Design review: a minibinder against a Bacteroidota four-helix bundle protein

A lone tryptophan marks the binding site on this target, a four-helix bundle protein from Bacteroidota. It lies beside a phenylalanine in a hydrophobic patch that spans two helices and is bordered by charged and polar side chains.

Target sequence: MEKSEFVESIKKRTKQLAVDIILLYDEIQKTEATRVIGRQLIRSATSTAANYRAACISRSKKEFFSKMSIVVEEADETLFWLEILNDSNLVSVKHLTPLINEALEIVKIVSKARKSTGTNN

Starting binder, 92 residues: GRRFSYRDLLRIIRSPDAGRVLNEVLSRQEDPAYALGIAIIAAFIYAARHGDPESFAREAFRVLRENGASDEERDIFLSRLSRRYDLRSLLQ

Modelled complex:
């Protein structure tokens, strides 16, 4: 896969994960706990997608590393909240595993991209 | 008030004085339903991380009352956690 095609695929995947999480939240029963989880989860997933796009138009390696650090943190938070939602008995949601798997893959991808930019010094 | 964040949650579950940190976080929340949700989540994660569901749940229950939680909000707290943990000893 060409480098530009790979980047475009990650833009699409991070956006799609955010959309899927919004749709997930529409499905689940709203309780005191799930409202907190849902607010945090939607925020971090949309932030992941938005900041990845911003990183891709960075004008310097320093700017790219800074933006990607935000992406890594937000992607990891997204995974965390999905795991909490899955591990709790607060709701029953049958399609969480694919979202968790996708979030985990995104964390690995963006972590590697940041590491490659940050140098091995 | 100050927005609840992932970092607030981490501070609670990592603190040797988790009840005090929870109180600090809850005192900033303007919406009591949101504060209740935070307390439920914190107790759930603390129990999972430390393997002692009752001790922090008892602290979180006390902190909720000190922050003005109603009897109904207290009952909701226990009901949500009791679906996974036996917390009947906290029903008073």
């Amino acid at each position: 896969m060409e480098k530009s095609e790979f980047v475009e695929s990650i833009k699409k995947r991070t956006k799609q994960l955010a959309v899927d999480i919004i749709l997930l939240y529409d499905e689940i029963q709203k309780t005191e706990a799930t409202r907190v989880i849902g607010r945090q989860l939607i925020r971090s997933a949309t932030s992941t997608a938005a900041n990845y796009r911003a990183a891709c138009i960075s004008r310097s390696k320093k700017e790219f590393f800074s933006k990607m650090s935000i992406v890594v943190e937000e992607a990891d938070e997204t995974l965390f909240w999905l795991e909490i939602l899955n591990d709790s008995n607060l709701v029953s949601v049958k399609h969480l595993t694919p979202l968790i798997n996708e979030a985990l893959e995104i964390v690995k991808i963006v972590s590697k991209a940041r590491k490659s930019t940050g140098t091995n010094n | 008030g100050r927005r609840f964040s992932y970092r607030d949650l981490l501070r609670i579950i990592r603190s040797p004085d988790a009840g005090r940190v929870l109180n600090e976080v809850l005192s900033r929340q303007e919406d009591p339903a949101y504060a209740l949700g935070i307390a439920i989540i914190a107790a759930f994660i603390y129990a999972a991380r430390h393997g002692d569901p009752e001790s922090f749940a008892r602290e979180a229950f006390r902190v909720l009352r000190e922050n003005g939680a109603s009897d109904e909000e207290r009952d909701i707290f226990l009901s949500r956690l009791s679906r996974r943990y036996d917390l009947r000893s906290l029903l008073q």

Every structure and outcome here reflects a computed view of the interface, and none is a laboratory measurement.

At the start, binder Tyr6 and Leu9 in helix 1 cover target Phe80 and Trp81, while Phe4, in the preceding loop, lies against target Val36, Gln40 and Trp81. Binder helix 3 runs across the hydrophobic patch, and helix 5 reaches target Glu32 and Asp87. Mutations always refer to the binder, and each trial is built on and compared with the running best.

1. Upon F4Y+Y6F+R84K, the complex is predicted to form far less readily. Beforehand, the backbone of binder Phe4 hydrogen-bonds to target Gln40, Tyr6 rests on target Glu77 and Phe80, and Arg84 bonds to the backbone of target Asp87. The variant cannot be placed reliably, so contacts do not reveal which of these conservative mutations is responsible.

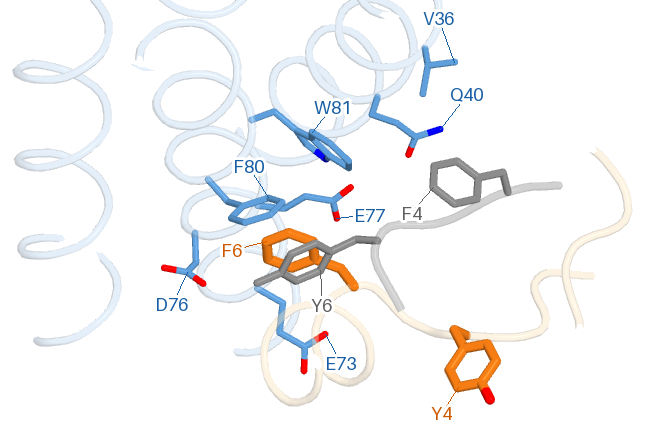
Y6F and F4Y near target Val36, Gln40, Phe80 and Trp81, with old side chains in gray, new ones in orange and target residues in blue. In every panel, a dashed line is a polar contact in that particular model; the description keeps to bonds found in a majority of the models.

2. For I41V+R84K, the predicted effect on binding is strongly favorable. In helix 3, the smaller Val41 keeps isoleucine's contacts with target Ala33, Val36 and Ile37 and adds Trp81, perhaps by letting the helix settle closer. Binder Lys84 preserves the bond to target Asp87. Elsewhere, binder Arg3 leaves the like-charged target Arg43, and binder Arg7 loses its salt bridge to target Glu73. Neither mutation can be credited alone, and both enter the running best.

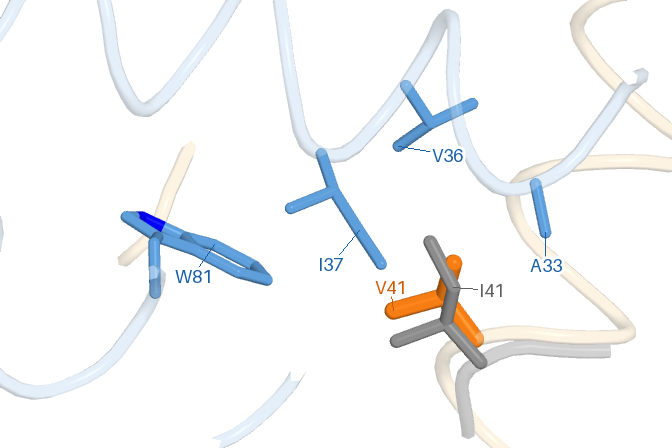
I41V with target Ala33, Val36, Ile37 and Trp81.

3. If F44Y+I45L is introduced, binding is expected to weaken. In helix 3, Tyr44 meets target Leu90 as phenylalanine does, while Leu45 keeps target Ile84 but loses Phe80. Binder Ile40 and Val41 also lose target Ala33 and Trp81, respectively, suggesting that the pair disturbs how the helix sits.

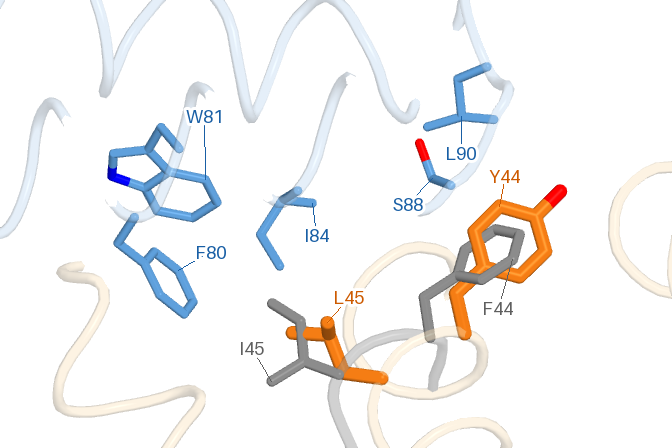
I45L and F44Y with target Phe80, Ile84, Ser88 and Leu90.

4. Modeling suggests that, upon S5T, the binder retains about the same affinity. Either small hydroxyl side chain at this loop position only grazes target Gln40. Binder Arg3 moves away from target Arg39 without evident benefit, and the running best keeps serine.

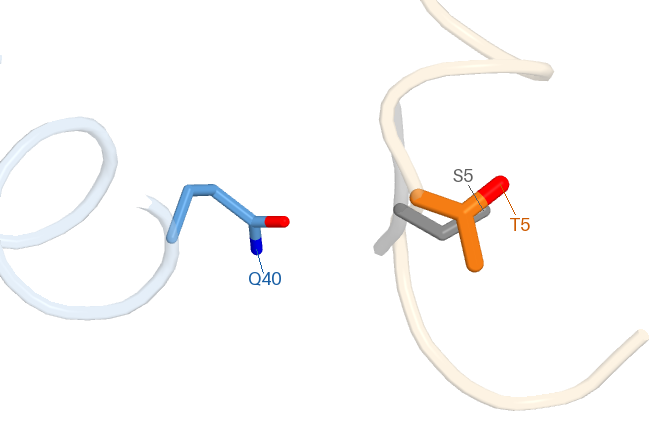
S5T beside target Gln40.

5. R3G+F4K greatly weakens predicted affinity. In the running best, loop residue Arg3 sits near the like-charged target Arg39, and binder Phe4 lies against target Val36 and Gln40. No dependable pose emerges for the variant. Putting a charge in place of the ring could be costly, as could glycine's flexibility, but the two are not separated.

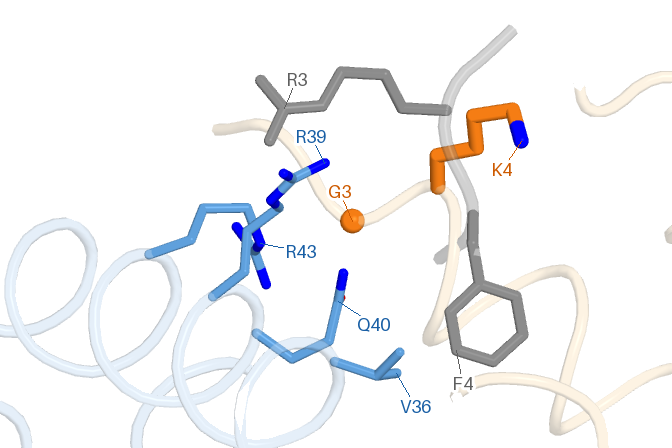
R3G and F4K overlaid on the earlier design's pose, with target Val36, Arg39, Gln40 and Arg43.

6. Upon S5L+Y34F+K84Y, the modeled complex forms far less readily. The original residues brush target Gln40 from the loop, cover target Val36 and Arg39 from helix 3, and bond to target Asp87 from helix 5. With three regions altered and the new placement uncertain, the cause remains open.

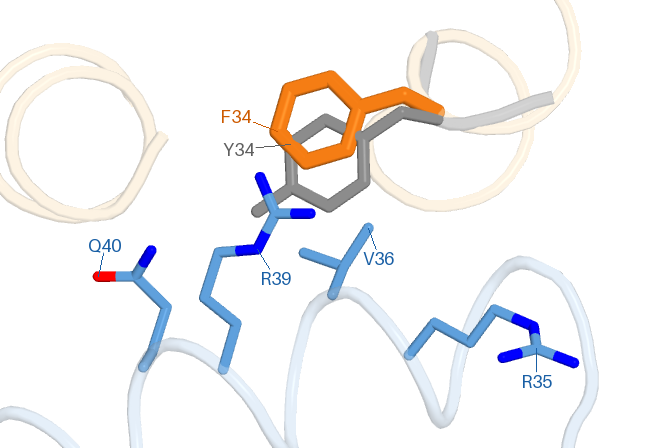
Y34F overlaid on the earlier design's pose, with target Arg35, Val36, Arg39 and Gln40.

7. For Y6T, the computed effect on binding is strongly unfavorable. Binder Tyr6 in helix 1 spans target Glu77, Phe80 and Trp81. The variant has no trustworthy pose, but a short, branched threonine probably cannot replace a broad ring against this aromatic surface.

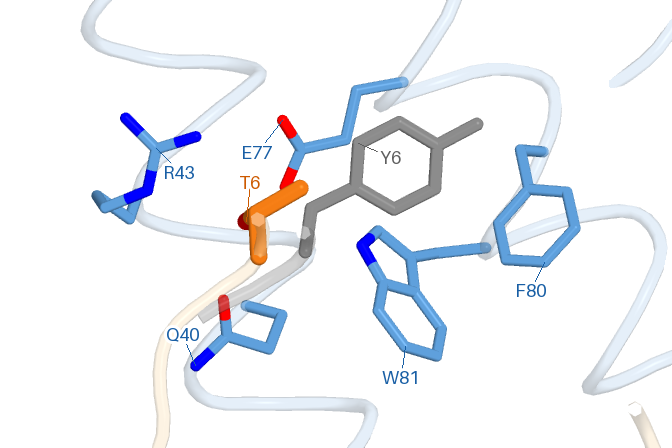
Y6T overlaid on the earlier design's pose, with target Glu77, Phe80 and Trp81.

8. If R3H is introduced, binding is expected to stay about the same. The loop sheds a positive charge near target Arg39, and histidine finds no stable partner. That repulsion therefore seems to cost little, and the mutation is not kept.

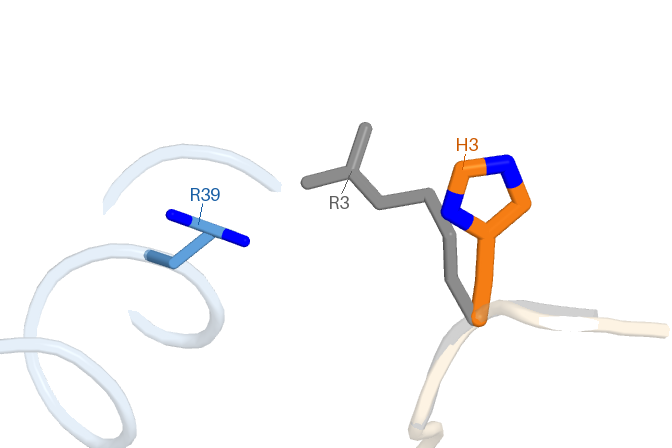
R3H with target Arg39.

9. Modeling suggests that, upon R3A+S5L, the binder loses a great deal of affinity. Ala3 removes the charge near target Arg39 and skims target Arg43, while Leu5 presses on target Gln40 more fully than serine. However, binder Phe4 loses target Val36 and its backbone hydrogen bond to target Gln40, and binder Leu9 loses target Phe80. The altered loop appears to gain its contact at the expense of more useful ones.

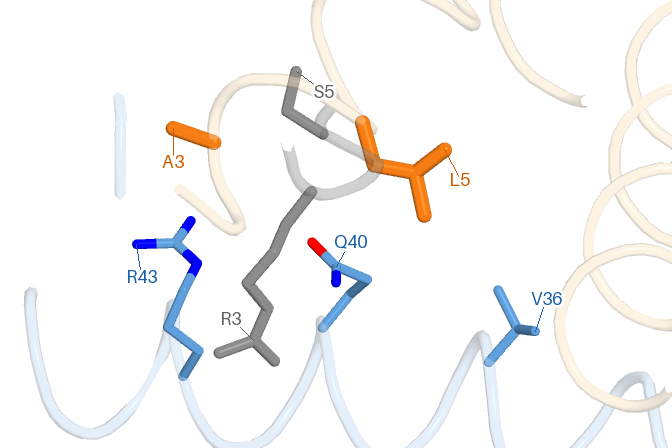
R3A and S5L with target Val36, Gln40 and Arg43, the old binder overlaid on the new pose.

10. L36N+I45D+I76N sharply lowers predicted affinity. Before the change, binder Leu36 in helix 3 and, faintly, Ile76 in helix 5 touch target Glu32, while binder Ile45 rests on target Phe80 and Ile84. Burying an aspartate against that hydrophobic pair is a plausible penalty, though the variant's pose is unresolved and no mutation is isolated.

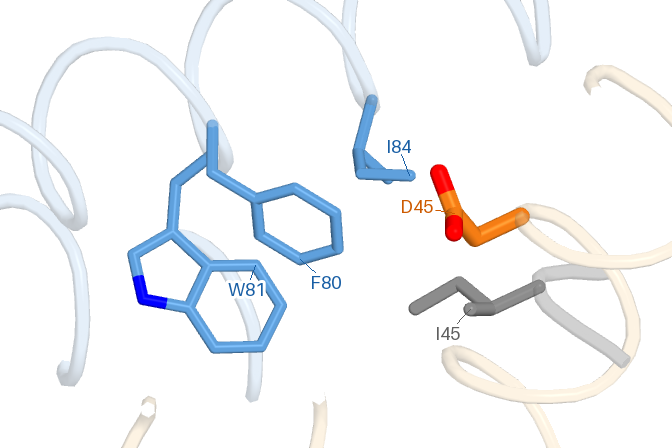
I45D with target Phe80, Trp81 and Ile84.

11. Upon I76R, the complex is predicted to form more readily. Where isoleucine in helix 5 hardly reaches target Glu32, the longer, positively charged arginine forms a salt bridge. This pairing likely explains the gain, and Arg76 joins the running best.

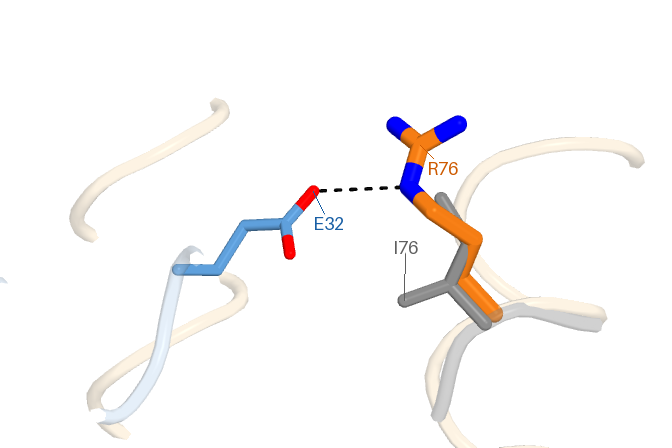
I76R with target Glu32.

12. For Y34E, the predicted effect on binding is strongly unfavorable. Helix 3 trades a ring lying on target Val36 and Arg39 for a salt bridge to that arginine, and binder Phe44 picks up target Ser88. With the rest of the binder as it stands here, the charge pair apparently does not repay the lost packing.

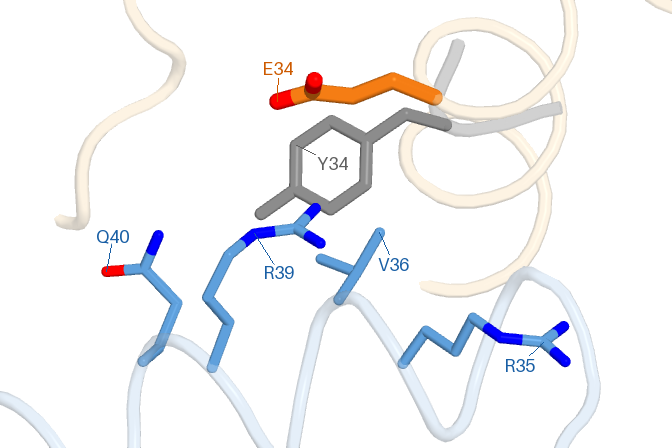
Y34E with target Arg35, Val36, Arg39 and Gln40.

13. If R80Y is introduced, binding is expected to suffer. Arg80 in helix 5 only brushes target Thr31 and Glu32, whereas tyrosine settles against target Thr31 and Leu90, and binder Phe44 gains target Ser88. The added contacts do not explain the decline, although losing a positive charge near target Glu32 might.

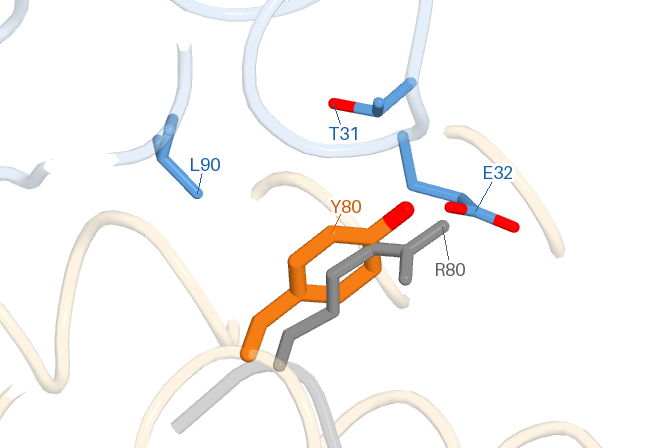
R80Y with target Thr31, Glu32 and Leu90.

14. Modeling suggests that, upon D31S+L36Y+I40L, affinity falls steeply. Binder loop position 31 has no lasting target contact either way, and Tyr36 meets target Glu32 as leucine does. Binder Leu40 retains only a trace of isoleucine's contact with target Ala33, and binder Phe44 loses target Leu90. A poorer fit along helix 3 is plausible, but no single mutation can be blamed.

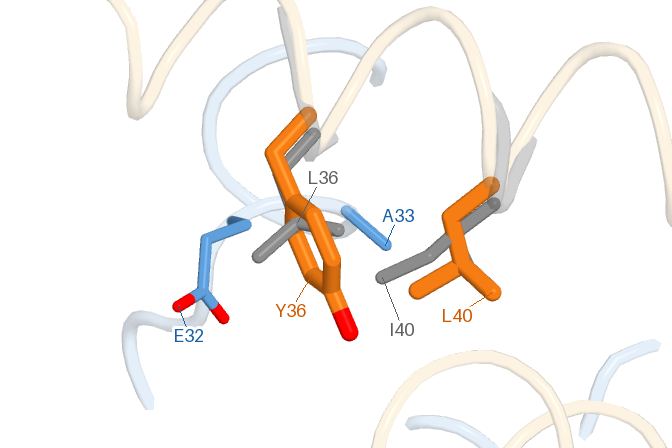
I40L and L36Y with target Glu32 and Ala33.

15. Y34E+I45A+K84R improves predicted affinity. Binder Glu34 again exchanges packing for a salt bridge with target Arg39, and binder Phe44 again gains target Ser88. Ala45 largely withdraws from target Phe80 and Ile84, while binder Arg84 keeps the bond to the backbone of target Asp87. Since Y34E alone fares far worse on the same running best, I45A, K84R or both must account for the reversal. A smaller residue at 45 might let helix 3 sit differently, but the contacts do not settle this. All three mutations are carried forward.

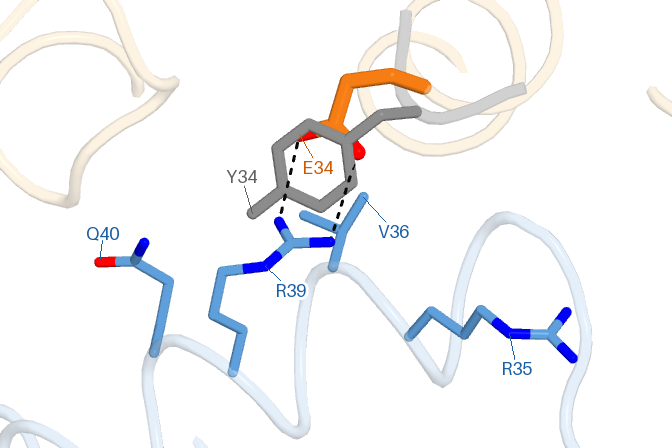
Y34E with target Arg35, Val36, Arg39 and Gln40.

16. Upon R3H+Y6F+E34D, the complex is predicted to form about as readily. Binder His3 gives up arginine's proximity to target Arg39, Phe6 still covers target Glu77, Phe80 and Trp81, and binder Asp34 maintains the salt bridge to target Arg39. Binder Arg83 adds a backbone hydrogen bond to target Asn89. The hydroxyl at 6 and the longer acid at 34 seem dispensable here, and the running best is unchanged.

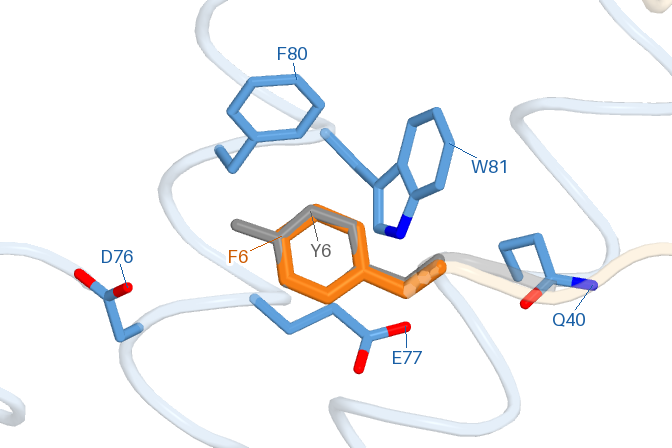
Y6F with target Gln40, Glu77, Phe80 and Trp81.

The best design overall comes from trial 15. It differs from the start by Y34E+I41V+I45A+I76R, with position 84 back at arginine. Its predicted binding is far better than the starting binder's, and its interface is modeled with confidence.

Final binder: GRRFSYRDLLRIIRSPDAGRVLNEVLSRQEDPAEALGIAIVAAFAYAARHGDPESFAREAFRVLRENGASDEERDRFLSRLSRRYDLRSLLQ

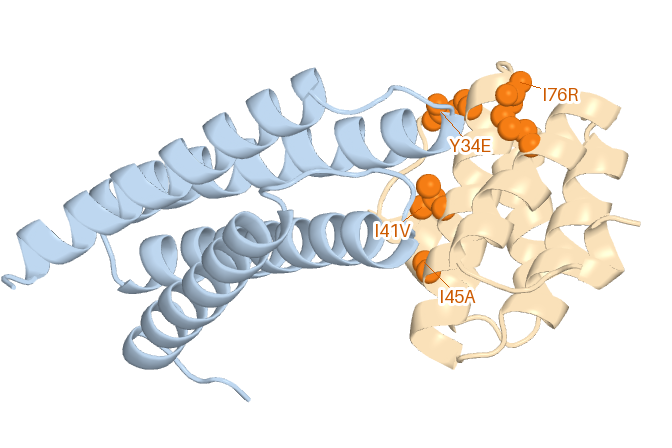
The whole final complex, with the target in pale blue, the binder in pale orange and side chains that differ from the start as orange spheres.

The predictions favor a binder that covers target Phe80 and Trp81 with an aromatic ring at position 6, supported by Leu9. They favor keeping binder Phe4 against target Val36, with its backbone bonded to target Gln40. Along helix 3, the best design sets a compact Val41 among target Ala33, Val36, Ile37 and Trp81, flanked by the binder's hydrophobic Leu36, Ile38, Ile40 and Phe44.

At the rim, the predictions favor arginine at binder position 76 to pair with target Glu32, and arginine over tyrosine at 80. Either arginine or lysine at 84 reaches the backbone of target Asp87. An acid at 34 pairs with target Arg39, but fares well only in the designs that also carry binder Ala45 and Arg84.

Binder positions 3 and 5 tolerate histidine and threonine, respectively. The changes to avoid are threonine at 6, glutamate at 34 on its own, and combinations that displace or remove Phe4, loosen helix 3 around positions 40 and 41, or put a charge at 45 against the hydrophobic patch.